# Editing a helical minibinder against an FrmR family regulator

The target was a DNA-binding transcriptional regulator of the FrmR family, from Eubacteriales.

Target sequence: MGGLYMNEVHKHNHENTKAVINRLSRAIGHLESVKKMVEDGRDCSEVLIQIAAVKSAVNNIGKIILQDHINNCVVNAVETGDKKVIEDLNKAIEQFIK

Starting binder: SSSEIVRLLKRLYRNVRRLFFRLISNLISRYNSLRRRIRDDGDDDLEDLLDDVEEDIADAPAMGARSQAAIARLIELAARRAA

Predicted complex (target, then binder):
């Protein structure tokens, strides 16, 4: 009877997953444009400005993923007493912000 | 133990606060830099980037506040269960 597997975390992530995918697609397209600028010999300072913009967009995507994880997975971990989920999330964030 | 979960959640609160603080500070710095270049150098090609940064600045504080508030609520609930 388990031909389709769905859990409440997966369902909640569907709407945010689409938003994350859309933002990723925009960041990928922007980075492709930057690659073209480098190929065309555009000025180094122009390229670096665009790299910073892509970096910011990717960081924002990370924060959306984090917020969704807090709202769905961390709540469950607190309710069940699963310290490992919270420990792992702390380690991930600390790596992310280095 | 419930007190260990509270400590881990407080660490998470601080990490999330640091993450969003760095994001917002970086966004404001880039907003100011882009605006100066558009104003001083007439680099109108940067207008789309400025619009993107403005949108992110508008969104990021609320996102950070929601994440911190969610963790603060969990800290409060976990602390009550420990009592």
């Amino acid at each position: 009877m388990g031909g389709l597997y769905m859990n409440e975390v997966h369902k909640h992530n569907h709407e945010n997953t689409k938003a994350v995918i859309n933002r990723l697609s925009r960041a990928i397209g922007h980075l492709e444009s930057v690659k073209k600028m480098v190929e065309d010999g555009r000025d180094c300072s122009e390229v670096l400005i665009q790299i910073a913009a892509v970096k910011s967009a990717v960081n924002n995507i990370g924060k959306i993923i984090l917020q969704d994880h807090i709202n769905n997975c961390v709540v469950n971990a607190v309710e069940t007493g699963d310290k490992k989920v919270i420990e792992d999330l702390n380690k991930a964030i600390e790596q992310f912000i280095k | 133990s419930s007190s260990e979960i509270v400590r881990l959640l407080k660490r998470l609160y601080r990490n999330v606060r640091r993450l969003f603080f760095r994001l917002i500070s970086n966004l404001i710095s880039r907003y100011n830099s882009l605006r100066r270049r558009i104003r001083d150098d007439g680099d109108d090609d940067l207008e789309d980037l400025l619009d993107d940064v403005e949108e992110d600045i508008a969104d990021a504080p609320a996102m950070g506040a929601r994440s911190q508030a969610a963790i603060a609520r969990l800290i409060e609930l976990a602390a009550r269960r420990a009592a």

Every structure and outcome here was predicted by computer, and none was tested experimentally.

1. We began with D52E, on the binder's second helix, where Asp52 formed a salt bridge with the target's Arg26. Set against the target, the variant showed essentially no change in predicted affinity. The longer Glu52 found no stable partner, which suggests that the bridge had contributed little. The starting design remained the running best.

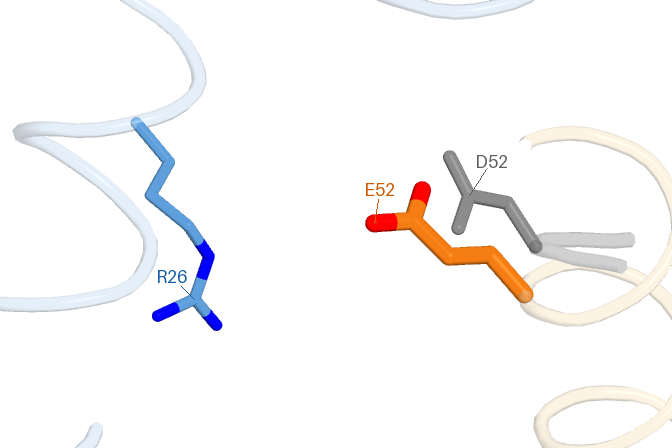
D52E beside the target's Arg26, with the old side chain in gray, the new one in orange and the target in blue, as in all the close-ups. Dashes in these pictures mark polar contacts in a single prediction; the text follows the consensus of the predictions, so the two can differ.

2. N15L took us to the first helix, where Asn15 hydrogen-bonded to the target's Asn90 and Glu94 and lay against Ile93. Here predicted binding improved. Leu15 rested on Asn90 and Glu94 without those hydrogen bonds, and the binder's Leu12 lost its contacts with Asn90. With the target's Ile93 and Ile97 nearby, a nonpolar side chain probably suited this spot better than an amide, which is costly to pull out of water. N15L entered the running best.

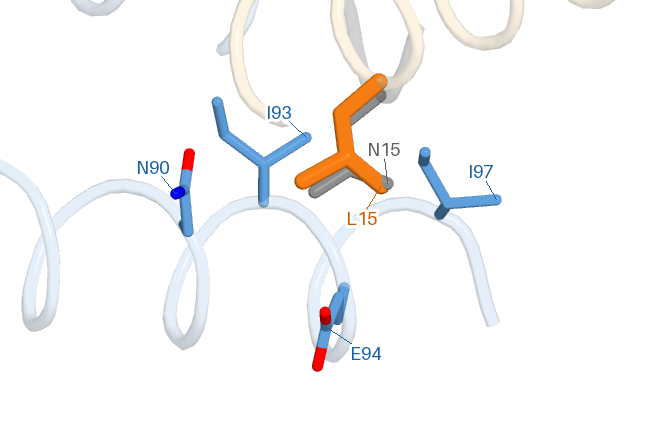
N15L with the target's Asn90, Ile93, Glu94 and Ile97.

3. L19R came one helical turn along, where Leu19 nestled against the target's Lys63, Phe96 and Ile97. Predicted affinity for this variant fell steeply, and it could no longer be placed reliably on the target. Arginine presumably brought a positive charge into a largely hydrophobic site, right beside the like charge of Lys63. Leu19 stayed.

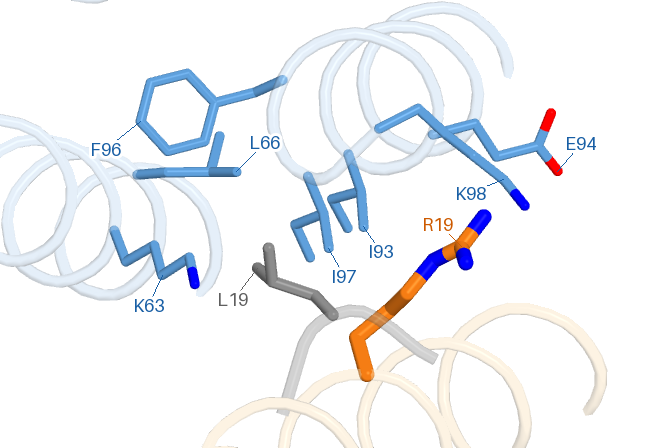
L19R with the target's Lys63, Leu66, Ile93, Glu94, Phe96, Ile97 and Lys98.

4. Another turn along came L23F. In the running best, Leu23 leaned on the target's Lys63. The modelled result was a gain in affinity. Phe23 spread across the target's Ser56, Asn59, Asn60 and Lys63, although the binder's Leu74 came away from the target's Val74. Even polar residues offer carbon surfaces to lie on, and the flat ring probably covered this stretch better than leucine could. L23F was carried forward.

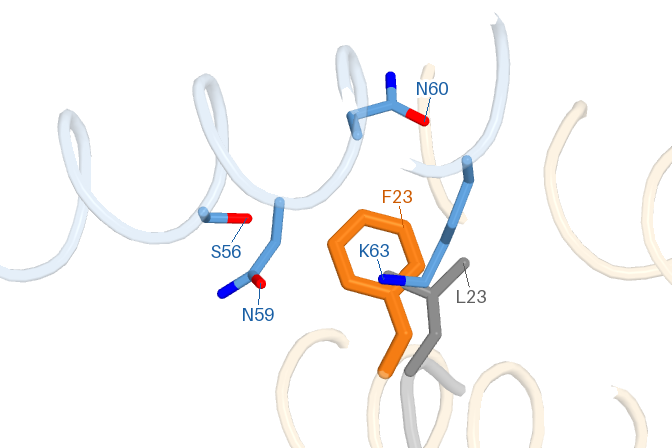
L23F with the target's Ser56, Asn59, Asn60 and Lys63.

5. The next candidate was L15A+F23W+R37S, all on the first helix. Leu15 now touched the target's Asn90, Ile93 and Glu94, Phe23 covered the stretch from Ser56 to Lys63, and Arg37 lay on Ile49. Predicted binding worsened greatly. Ala15 and Ser37 only grazed the target, while Trp23 hydrogen-bonded to Asn60 and sat on Lys63 and Ile64, away from Ser56 and Asn59. The binder's Phe20 also lost Lys63. Either the shortened side chains or the larger ring could have been responsible, and none of the edits was kept.

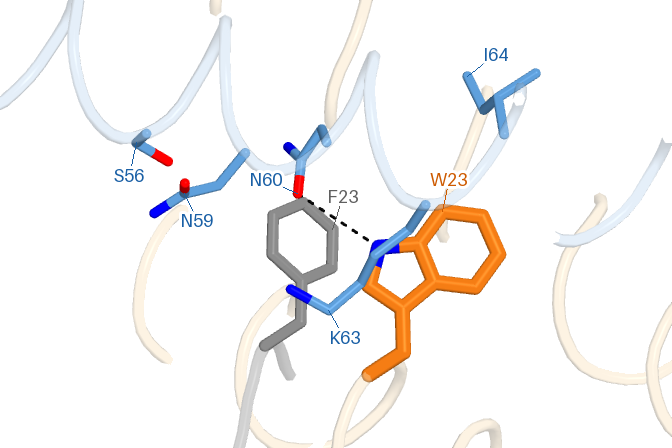
F23W with the target's Ser56, Asn59, Asn60, Lys63 and Ile64.

6. R22K+S33F+A70K involved both helices. Arg22 lay on the target's Ile97 and hydrogen-bonded to its backbone, Ser33 had no lasting contact, and Ala70 just brushed the target's Ile70 and Asn71. Predicted affinity for the combination went up. Lys22 did what arginine had done, Phe33 settled on the target's Ile49, and Lys70 reached the target's Ile70. The binder's Arg37 and Leu46 gave up their packing on Ile49, and its Asp56 gained a hydrogen bond to the target's Asn60. Covering the isoleucines with a ring and a lysine's carbon chain may have helped, but no single edit could be credited. All three joined the running best.

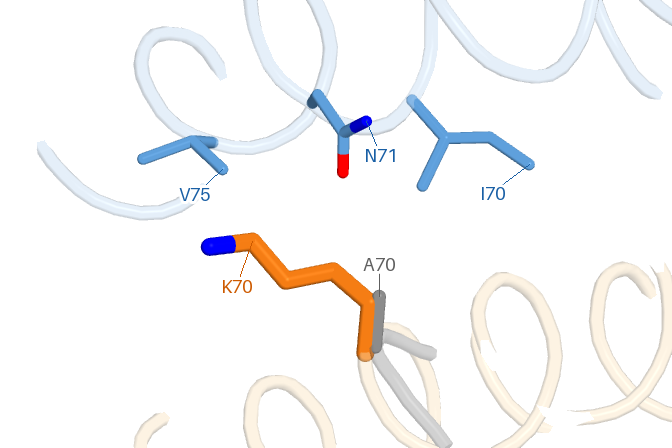
A70K with the target's Ile70, Asn71 and Val75.

7. With R11Q we returned to the early part of the first helix, where Arg11 rested on the target's Asn90 and formed a salt bridge with Glu94. The calculation gave about the same affinity. Gln11 still touched Asn90 and hydrogen-bonded to both residues, so neutral polar contacts apparently stood in for the charge pair. The running best kept Arg11.

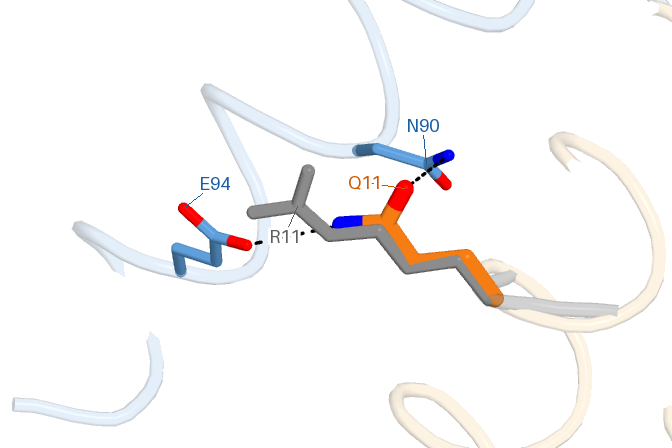
R11Q with the target's Asn90 and Glu94.

8. L12D+L19V+F20L altered the middle of that helix. Leu12 touched the target's Leu89, Leu19 sat against Lys63, Phe96 and Ile97, and Phe20 also met Lys63. Predicted binding became far worse, with no dependable bound arrangement. Aspartate put a charge beside a hydrophobic residue, while the other edits trimmed nonpolar bulk. Any of these could have undermined the interface, and all were dropped.

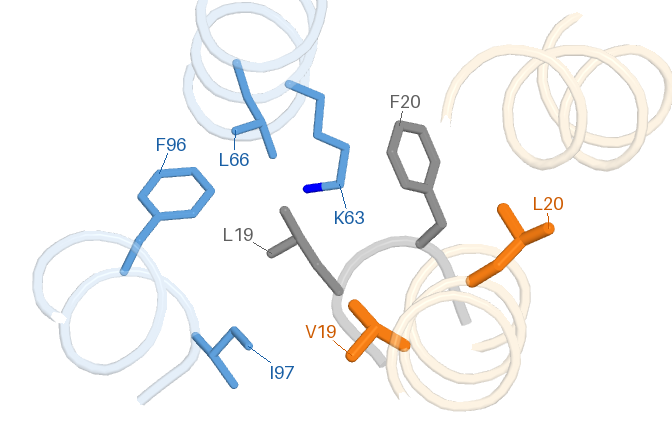
L19V and F20L, laid onto the earlier design's pose, with the target's Lys63, Leu66, Phe96 and Ile97.

9. Then came L9I+K22G+L74K. Leu9 lay against the target's Val78 and Ile86, Lys22 held Ile97 by packing and a bond to its backbone, and Leu74, on the second helix, covered Val75 and Val78. Predicted affinity plunged, and where the variant would sit was uncertain. Isoleucine branches closer to the backbone than leucine, glycine tends to loosen a helix, and lysine brought charge to a valine patch. These possible causes could not be separated, and the running best stood.

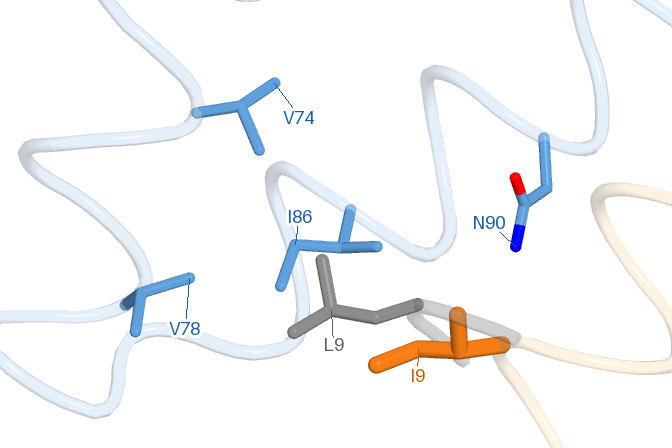
L9I, laid onto the earlier design's pose, with the target's Val74, Val78, Ile86 and Asn90.

10. Q68L changed a second-helix glutamine that had no regular contact with the target. The variant came out with much the same computed affinity. Leu68 found no partner either, so the added hydrophobic surface seemingly had nothing on the target to cover. Gln68 stayed.

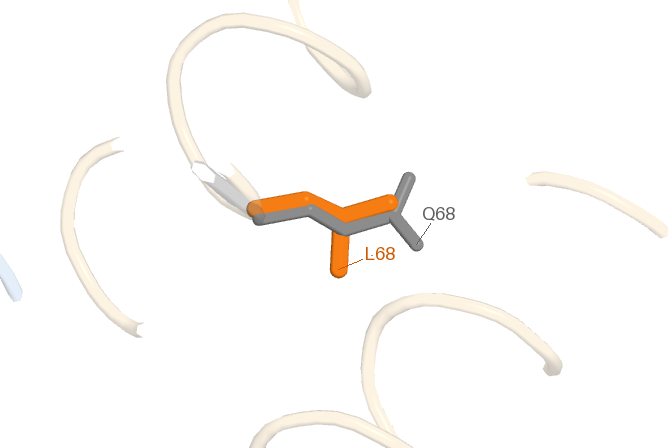
Q68L, with no target residue near enough to be drawn.

11. Next door was S67L, where Ser67 skimmed the target's Gln67 and Ile70. Predicted binding held. Leu67 pressed against both, and the binder's Leu15 and Met63 picked up the target's Ile97 and Gln67, respectively. However, the binder's Lys70 left the target's Ile70, and its Asp56 lost the bond to Asn60. Gains and losses may have cancelled, and the edit was not adopted.

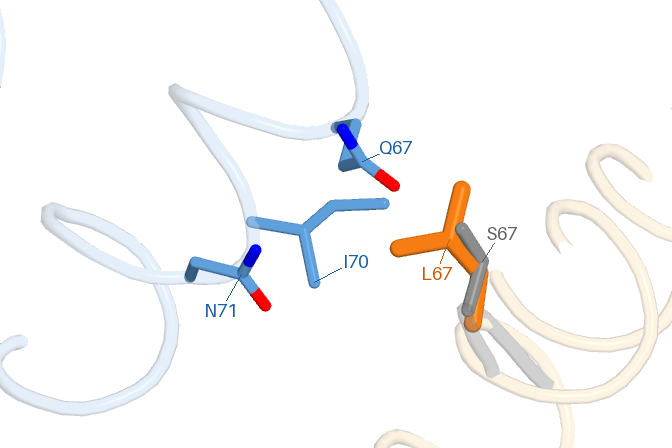
S67L with the target's Gln67, Ile70 and Asn71.

12. L27Q lay on the first helix, where Leu27 made only glancing contact with the target's Ser56. Predicted affinity for this variant rose. Gln27 hydrogen-bonded to Ser56, as did the binder's Arg30, and Phe23 packed against the same serine. Elsewhere, Arg30 left the target's Ala53, and the binder's Glu4 lost its salt bridge with Lys83. An amide was probably a better neighbor for the serine hydroxyl than a loosely placed leucine. L27Q became part of the running best.

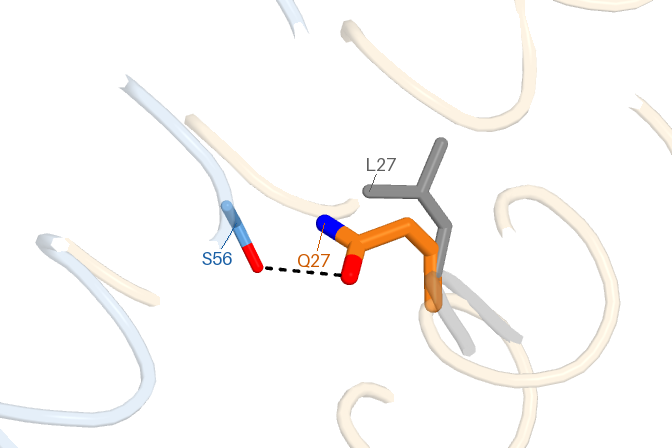
L27Q with the target's Ser56.

13. In V16F+L49I+I71N, the first helix's Val16 had lightly touched the target's Leu66, Ile70 and Ile93. On the second helix, Leu49 lay on the target's Ala53 and Ile71 on its Ile70. The modelled outcome was a large loss in affinity, with no trustworthy placement. Phe16 may have crowded the interface, Ile49 may have fitted differently, or Asn71 may have spoiled a hydrophobic contact. None was tested alone, and none was retained.

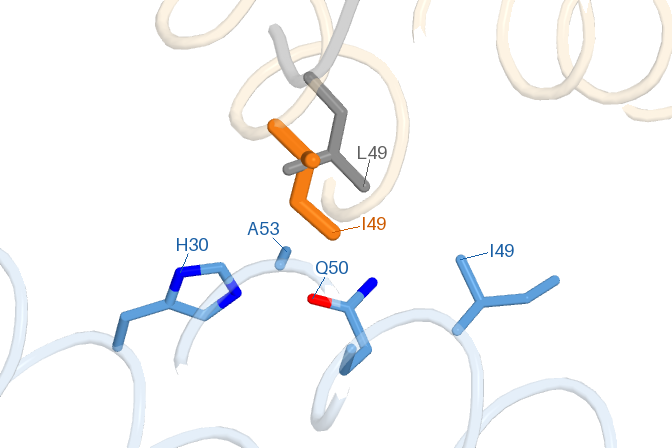
L49I with the target's His30, Ile49, Gln50 and Ala53.

14. L12F was a lone edit on the first helix, where Leu12 touched the target's Leu89 and made a backbone hydrogen bond to Asn90. Predicted binding worsened sharply. Yet Phe12 reached the target's Leu66, Ile70, Val74, Leu89 and Ile93. The backbone bond disappeared, as did the packing of the binder's Arg11 on Asn90. The ring may have been too bulky to let the helix seat properly, so touching more of the target did not mean fitting it better. Leu12 stayed.

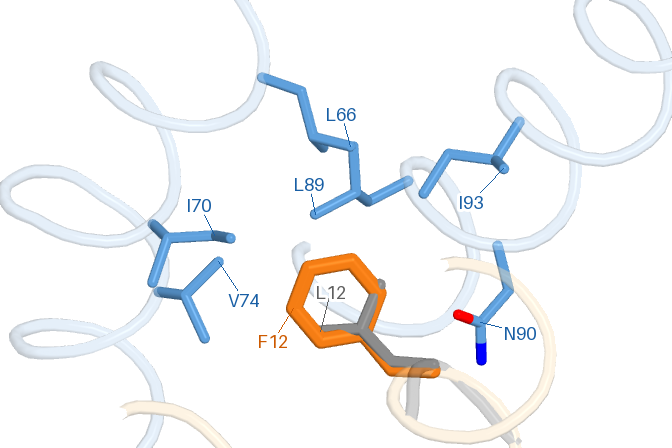
L12F with the target's Leu66, Ile70, Val74, Leu89, Asn90 and Ile93.

15. K22M+L74M+R81S touched both helices again. Lys22 hydrogen-bonded to the backbone of the target's Ile97, Leu74 covered Val75 and Val78, and Arg81 bonded to the backbone of Val78 and Glu79. Predicted affinity dropped a long way, and the binder shifted. Met22 lay on Ile97 and Met74 on the target's Val74, Val75 and Val78, but Ser81 lost touch, and the bonds to the target's backbone were gone. The binder's Phe20 also left Lys63, and Phe23 left Ser56 and Asn59. Losing those polar anchors may have let the binder slide, though the edits were not separated. The running best was unchanged.

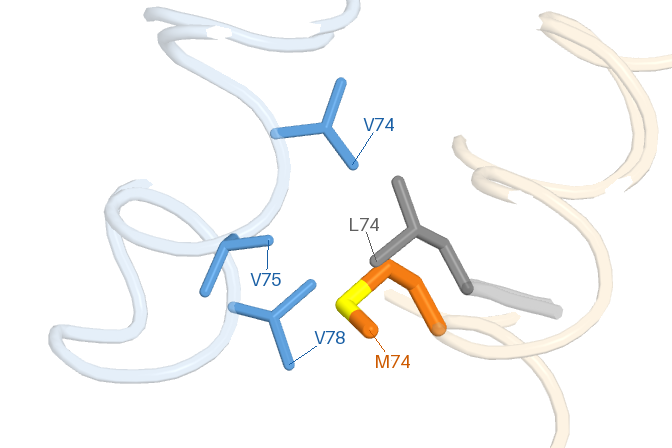
L74M with the target's Val74, Val75 and Val78.

16. S67T revisited the second helix's Ser67, now just within reach of the target's Gln67. This candidate showed no real change in predicted affinity. Thr67 hydrogen-bonded to that glutamine, and contact with the target's Ile70 passed from the binder's Lys70 to its Leu12. With serine, leucine and threonine all faring alike, the position looked tolerant. Ser67 remained.

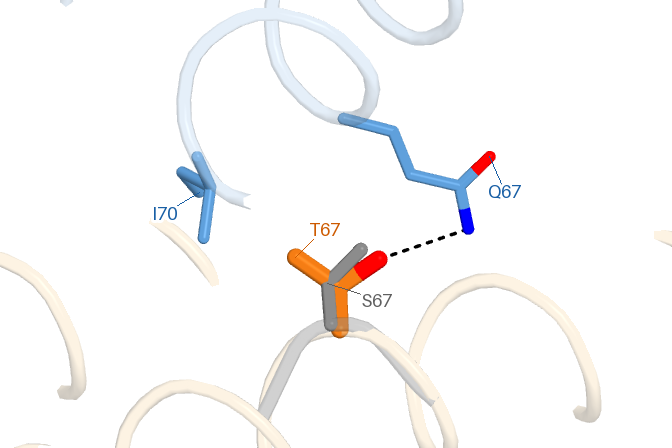
S67T with the target's Gln67 and Ile70.

17. R37T sat late in the first helix, where Arg37 only brushed the target's Ser45 and Ile49. Predicted binding worsened markedly. Thr37 grazed the target's Ile49 and Gln50, so the local contacts did not explain the loss. Farther off, the binder's Phe20 moved from the target's Lys63 to Gln67, and Phe23 lost Ser56 and Asn59. The earlier candidate containing R37S had also fared poorly, so the long arginine may have helped indirectly to position the helix. Arg37 was kept.

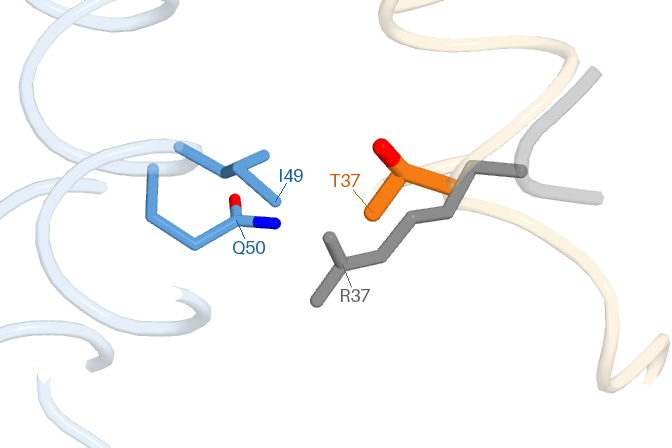
R37T, with the old binder laid onto the new pose, beside the target's Ile49 and Gln50.

The best design overall was therefore candidate 12, carrying N15L+R22K+L23F+L27Q+S33F+A70K. It was predicted to bind far better than the starting design, with a confidently modelled interface.

Final binder: SSSEIVRLLKRLYRLVRRLFFKFISNQISRYNFLRRRIRDDGDDDLEDLLDDVEEDIADAPAMGARSQAKIARLIELAARRAA

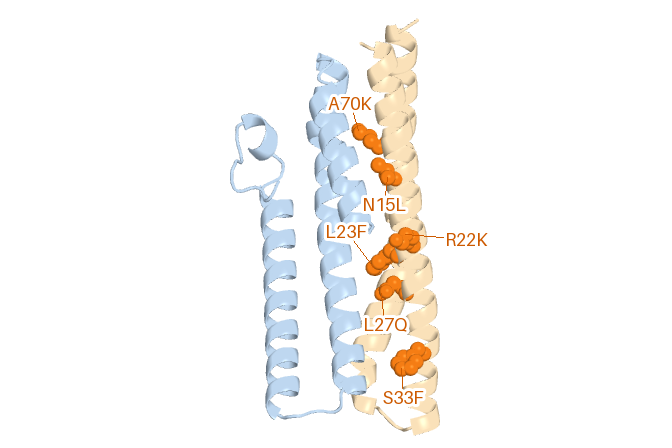
The final complex, with the target in pale blue, the binder in pale orange and side chains that differ from the start as orange spheres.

So what did this target want? The predictions favored a nonpolar stripe along the binder's first helix: Leu8 and Leu9 around the target's Ile86, Leu12 on Leu89, Leu15 by Ile93 and Ile97, and Leu19 against Lys63, Phe96 and Ile97. Farther along, they favored a flat ring at binder position 23, over the target's Ser56 to Lys63, and a hydrogen-bonding amide at 27, facing Ser56.

Support for the rest came from combined edits and was less certain. It pointed to nonpolar contacts from binder positions 33, 71 and 74 to the target's Ile49, Ile70 and Val75 with Val78, respectively, and to long hydrogen-bond donors at 22 and 81 reaching the target's backbone. Binder positions 11, 52, 67 and 68 accepted the substitutions tried without benefit. Above all, the predictions argued against a positive charge at binder position 19, a bulky ring at 12, and shortening Arg37, however slight its contacts looked.